Engineer: The target is a bacterial polyketide cyclase: MHVYRSMILNAPIDAVWSAVRAFDGVDQWNPGVAAARMETGSATAVGSIRHLDIVDGAVFRETLLELSDVEHFYTYDIIDSPLPVQNYVSTHRFIPITHTNQTLGVWESRFDCARDLERDMETIVGDQIYIGGMTGLNTHLTGENHG

The starting minibinder is: DHGEDDDLIMMALYALMGFFFAIMKSLMKMIERLEEEEDEHDHDHDHDDERMVRALYDIIKIALRIITEAADAAQELEEEQRRRRRHHHHHHHQ

Backbone model:
Amino acid sequence: MHVYRSMILNAPIDAVWSAVRAFDGVDQWNPGVAAARMETGSATAVGSIRHLDIVDGAVFRETLLELSDVEHFYTYDIIDSPLPVQNYVSTHRFIPITHTNQTLGVWESRFDCARDLERDMETIVGDQIYIGGMTGLNTHLTGENHG
Amino acid sequence: DHGEDDDLIMMALYALMGFFFAIMKSLMKMIERLEEEEDEHDHDHDHDDERMVRALYDIIKIALRIITEAADAAQELEEEQRRRRRHHHHHHHQ
Repeated sequence: MHVYRSMILNAPIDAVWSAVRAFDGVDQWNPGVAAARMETGSATAVGSIRHLDIVDGAVFRETLLELSDVEHFYTYDIIDSPLPVQNYVSTHRFIPITHTNQTLGVWESRFDCARDLERDMETIVGDQIYIGGMTGLNTHLTGENHG
Repeated sequence: DHGEDDDLIMMALYALMGFFFAIMKSLMKMIERLEEEEDEHDHDHDHDDERMVRALYDIIKIALRIITEAADAAQELEEEQRRRRRHHHHHHHQ
């Protein structure tokens, strides 16, 4: 199945990309991620693996498959997670909106799952992870989370 | 005492989600073993294995719905906490 979500981010492309390009930097902007670290490799090297501790106690281990500083995207898979999915490949892409100096964030994936689970996976992956994560990213970039 | 009660509720919601995620991971491992056994044994247990696999997927579906509802509740509580903090901050600055 294919999951696609997009959101306008209220920051210019350079600020967005600086915030997201480190593969283990996701715990700095995504409120669902309690801690992130590189398990192997480096934060921008293809083939590197990140370990994510989710706030609910779940663990995700993910491989960086591609990163482009020119086109502002990275692609990754899941090598270990509690999600009932197989062959998961996802891309985070960011596109400048030059008229308003904003950024279109695009988060999409392709994966296999049982047909009966597709609606639940659309909700969890698309609405909770992708929209929830990009909402957190927007808050991080705009500073609305002043503590 | 709202802040401490809200924090306890958030922790309980995350613990519930984590519990059902762990269950789903175990159920997926069972499905994988049953599907491997079906391929190896070929004929004697195919119908029983198919029934068991369907039952395991039905349980996974229930777990996903509980996780979804818990996540929605956690999001609503976090949004309410943010509204209270912004309201309190603005009015406190007399």

Analyst: Every structure here, and every call on whether binding rises, falls or holds, is computed rather than measured.

Engineer: The first candidate swaps binder F to L at position 21 and I to A at 67. F21, on helix 1, rests on target D56 and P82; I67, on helix 2, grazes target I124. Does it attach better?

Analyst: No, it is predicted to attach far less well, with no reliable pose. Shrinking both side chains may remove too much hydrophobic surface.

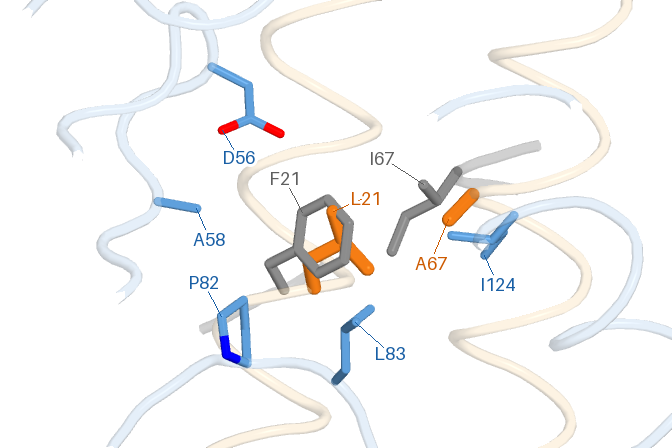
F21L and I67A near target D56, P82 and I124, with old side chains gray, new ones orange and target residues blue. Dashes in these pictures mark polar contacts in a single prediction; the text goes by what most predictions agree on, which may be fewer bonds.

Engineer: Could L to E at 64 with R to G at 65 boost binding? L64 nestles among target P84, L117, D120, M121 and I124, while R65 brushes D120.

Analyst: No, predicted binding drops sharply, and placement becomes uncertain. Glutamate probably suits that largely hydrophobic patch poorly, and glycine may loosen the helix.

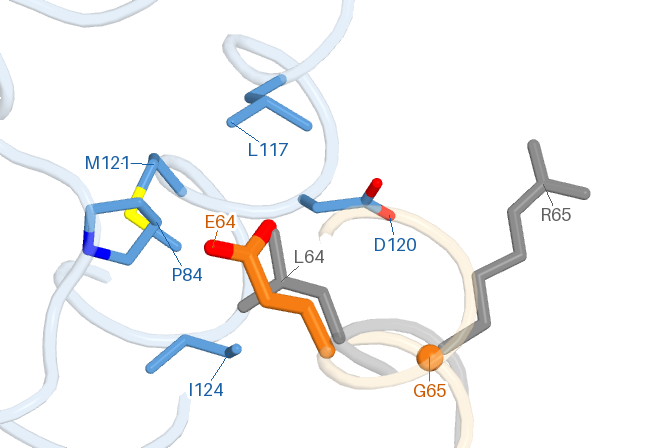
L64E and R65G laid onto the earlier pose, near target P84, L117, D120, M121 and I124.

Engineer: What would you anticipate from D to L at 6 and H to R at 88? Neither has a lasting target contact.

Analyst: Essentially no predicted change. Both stay off the interface. Elsewhere, binder R54 gains a salt bridge to target D116, and binder D58's unfavorable approach to it disappears, without evident benefit. The starting design remains the template.

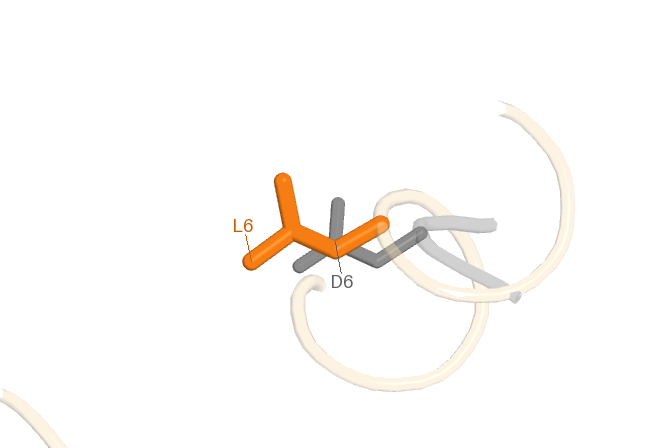
D6L, with no target residue close enough to draw.

Engineer: How would you classify Y to H at 14 with Y to D at 57? Y14 lies against target V55 and D56, and Y57 against A114 and L117.

Analyst: Strongly affinity-reducing, by prediction, with no dependable pose. Aspartate may be too short and polar to cover A114 and L117, though histidine could also contribute.

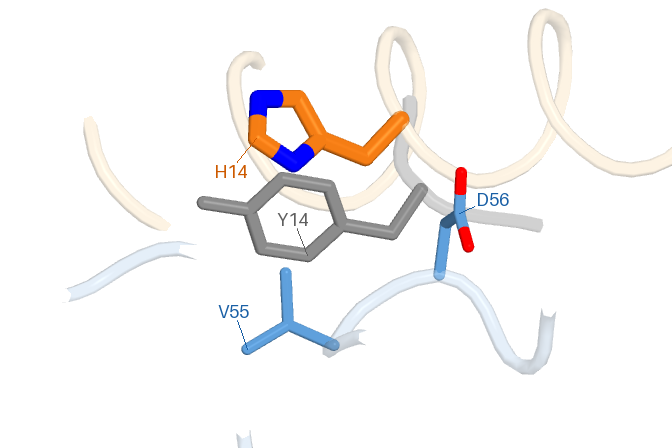
Y14H beside target V55 and D56.

Engineer: Does L to M at 64 with T to S at 68 enhance affinity? L64 fills that hydrophobic patch; T68 skims target T123, I124 and Q128.

Analyst: No, predicted affinity is diminished, and the pose is uncertain. Flexible methionine may fit less snugly, or threonine's lost methyl may matter.

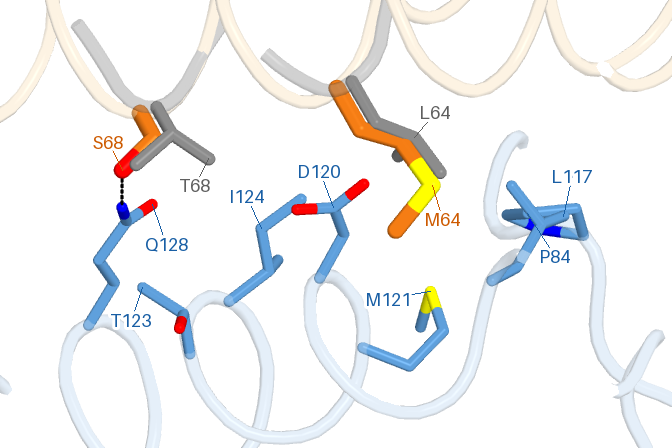
L64M and T68S near target P84, L117, D120, T123, I124 and Q128.

Engineer: With Y to F at 14 and M to Y at 17, does it hold on as well? Both original residues touch target D56, and Y14 also meets V55.

Analyst: No, it is expected to hold less well, without a trustworthy pose. Tyrosine may crowd position 17, but the lost hydroxyl at 14 could matter too.

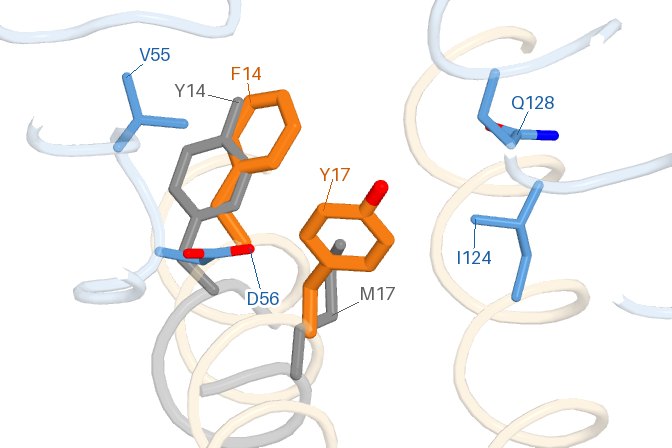
Y14F and M17Y near target V55, D56, I124 and Q128.

Engineer: Does it attach better with T to I at 68 and A to N at 71? T68 only skims the target, and A71 rests on target Q128.

Analyst: Yes, far better in the prediction, so this becomes the template. I68 sits against target D120, T123 and I124, with a backbone hydrogen bond to Q128, which N71 also touches. Binder K61 gains a hydrogen bond to target D116's backbone, and binder D58's clash of charges with D116 disappears. Fuller packing against this target helix plausibly helps, though neither swap is isolated.

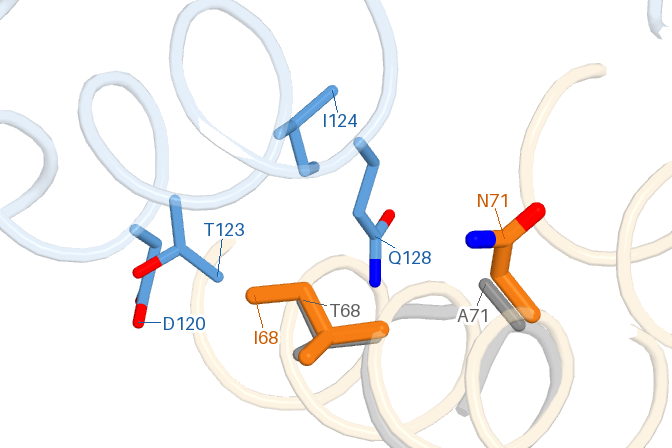
T68I and A71N beside target D120, T123, I124 and Q128.

Engineer: Could M to Y at 17 with I to G at 60 boost binding? M17 meets target D56; I60 covers P84 and L117.

Analyst: No, predicted binding falls steeply, with no convincing pose. Glycine removes a hydrophobic side chain and may destabilize helix 2, while tyrosine may again be too bulky.

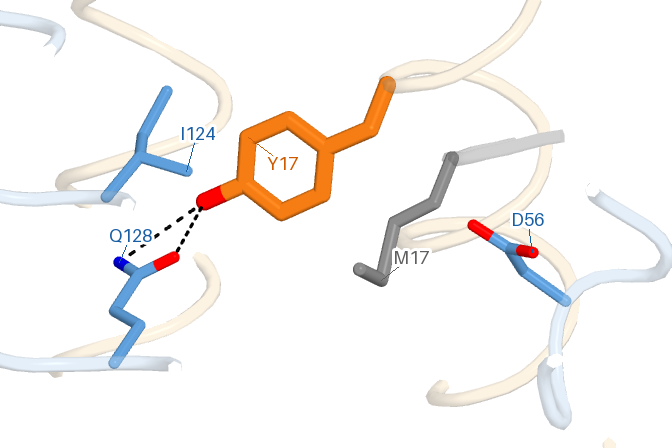
M17Y near target D56, I124 and Q128.

Engineer: What do you expect from Y to F at 14 and I to R at 68? Y14 contacts target V55 and D56; I68 contacts D120, T123, I124 and Q128.

Analyst: A large predicted decline, with placement unresolved. Arginine could in principle pair with D120, but probably replaces isoleucine's compact packing poorly. F14's share is unknown.

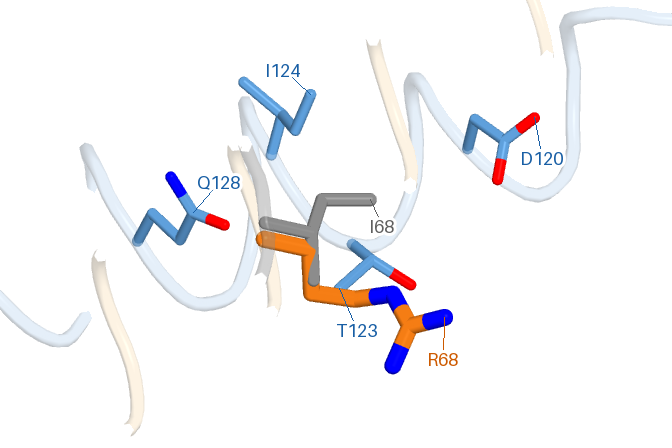
I68R beside target D120, T123, I124 and Q128.

Engineer: How do you classify Y to L at 14 with L to Y at 64? Y14 borders target V55 and D56, and L64 occupies the patch around L117.

Analyst: Markedly affinity-reducing in the model, without a credible pose. Tyrosine may overfill leucine's space, although the swap at 14 clouds that inference.

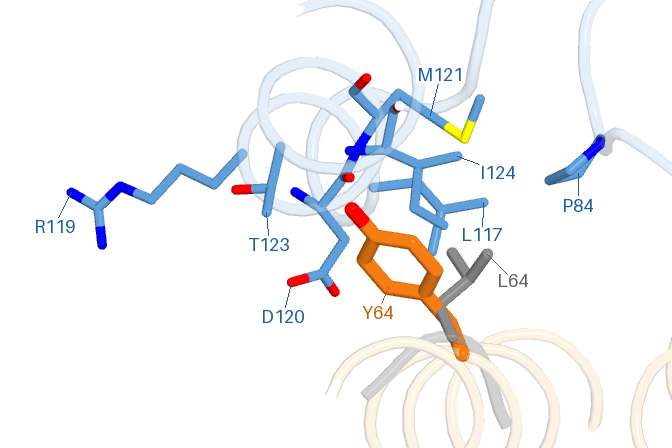
L64Y laid onto the earlier pose, near target P84, L117, D120, M121 and I124.

Engineer: Is affinity enhanced by Y to Q at 14 and F to L at 21? Y14 touches target V55 and D56; the template's F21 touches D56, A58 and P82.

Analyst: No, it is predicted to diminish. Q14 keeps only V55, and L21 only P82. Losing both rings may leave too little coverage around D56.

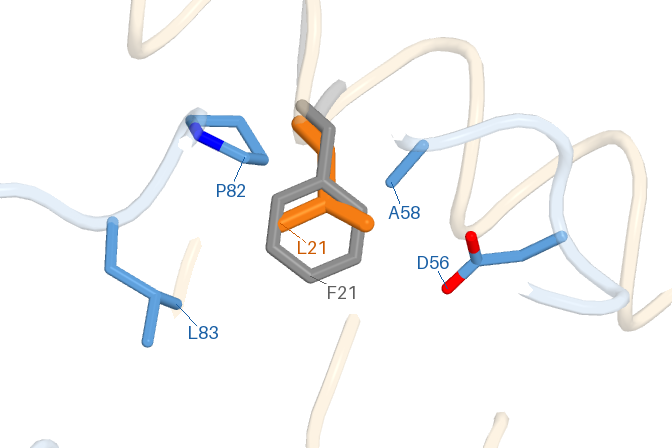
F21L near target D56, A58, P82 and L83.

Engineer: Does it hold on as well with Y to R at 14 and M to V at 17? Both currently meet target D56, with Y14 also on V55.

Analyst: Yes, and even better by prediction, making this the template. R14 rests on V55, and V17 on D56. Binder F21 adds target L83 and binder N71 hydrogen-bonds to Q128, while K61 loses its backbone bond. Compact valine may let the helices settle closer. Arginine's charge might suit nearby D56, but no salt bridge appears.

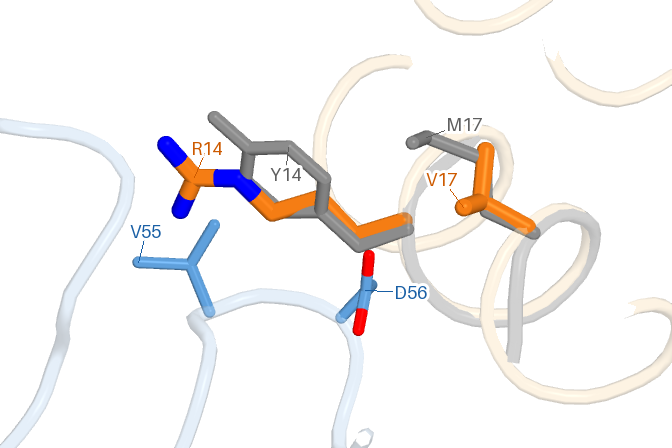
Y14R and M17V beside target V55 and D56.

Engineer: Does E to K at 32 with H to R at 89 make it attach better? Neither position steadily touches the target.

Analyst: No, predicted attachment is about as before, and the template stays. The added positive charges find no lasting partners.

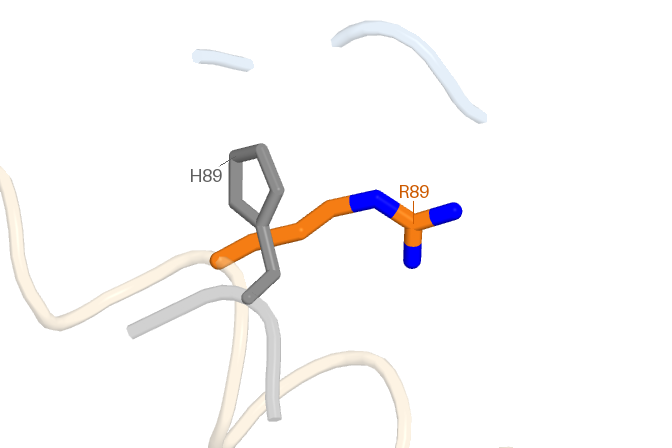
H89R, with the old binder laid onto the new pose and no target residue close enough to draw.

Engineer: Could F to L at 21 with M to T at 24 boost binding? F21 now lies on target D56, P82 and L83; M24 grazes P82 and P84.

Analyst: Yes, predicted binding improves, and this becomes the template. L21 keeps only P82, T24 settles against P84, and binder I60 loses P84. Threonine may fit this proline-rich loop better. L21 also appeared in two declining candidates, so its effect may depend on the accompanying residues.

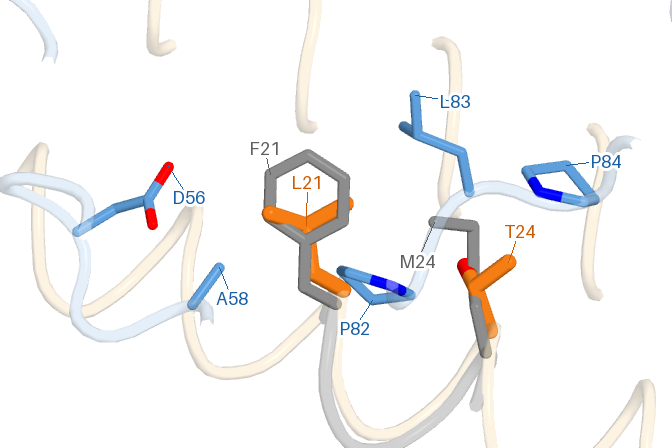
F21L and M24T near target D56, P82, L83 and P84.

Engineer: What would you anticipate from I to Q at 9 and R to A at 82? Both binder positions lack stable target contacts.

Analyst: Essentially unchanged predicted binding, probably because neither replacement engages the target. The template stands.

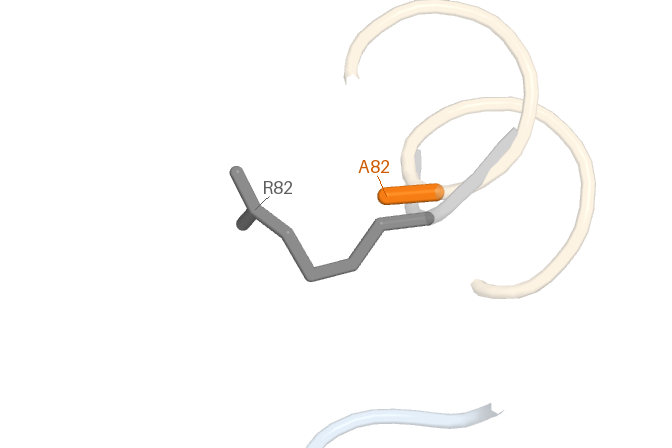
R82A, with no target residue close enough to draw.

Engineer: How would you classify I to E at 60 with N to S at 71? I60 touches target L117, and N71 lies against Q128 and hydrogen-bonds to it.

Analyst: Strongly affinity-reducing, as computed. E60 touches P84 and L117, while S71 scarcely reaches Q128. Binder T24 trades P84 packing for a hydrogen bond to target P82's backbone, and binder L64 loses I124. Burying a charge and losing the Q128 bond are both plausible costs.

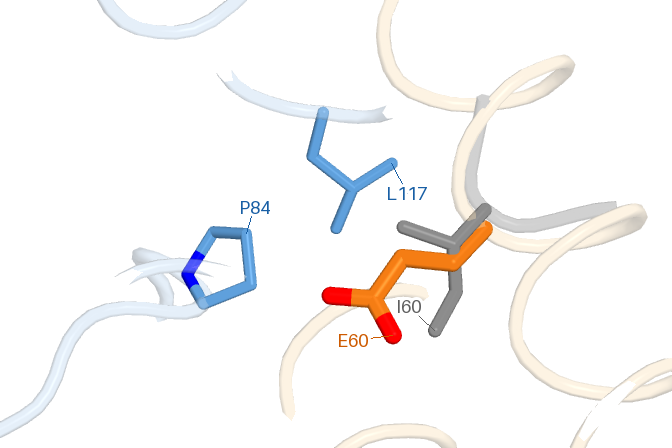
I60E beside target P84 and L117.

Engineer: Does F to A at 19 with D to L at 49 enhance affinity? Neither keeps contact with the target.

Analyst: No, predicted affinity is comparable, presumably because both stay outside the interface. Neither swap is kept.

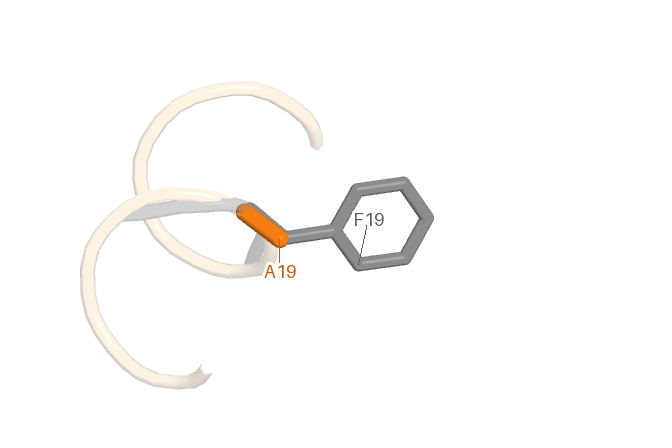
F19A, with no target residue close enough to draw.

Engineer: Which design is best overall?

Analyst: The template carrying R14, V17, L21, T24, I68 and N71. It is predicted to bind far better than the start, with a confidently modelled interface: DHGEDDDLIMMALRALVGFFLAITKSLMKMIERLEEEEDEHDHDHDHDDERMVRALYDIIKIALRIIIEANDAAQELEEEQRRRRRHHHHHHHQ

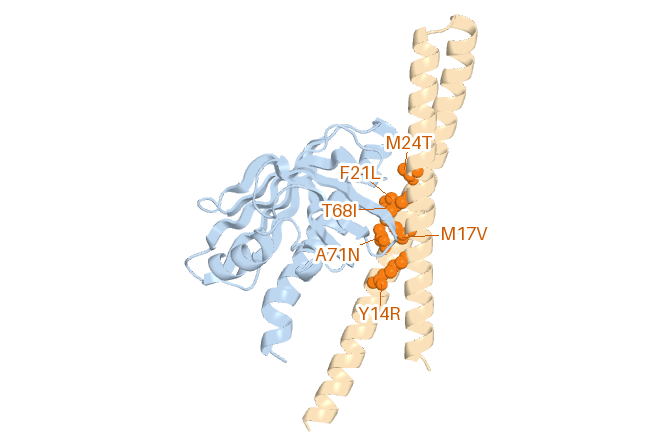
The final complex, with the target pale blue, the binder pale orange and side chains differing from the start as orange spheres.

Engineer: What does this target want from a binder?

Analyst: The predictions favor a hydrophobic face on helix 2: binder Y57 and I60 against target L117, L64 in the patch between P84 and I124, and I68 against T123 and I124. Polar partners line its edge, with binder R65 forming a salt bridge to target D120, and N71 and D72 hydrogen-bonding to Q128.

On helix 1, they favor binder R14 against target V55 and modest side chains along the loops: V17 on D56, L21 on P82, and T24 and M28 on P84. Binder K25 pairs with target D80.

Swaps came in pairs, so individual effects remain inferences. Still, the predictions argue against charges at 57, 60, 64 or 68, tyrosine at 17 or 64, and glycine within the binding helix, and they show little to gain from swaps away from the interface.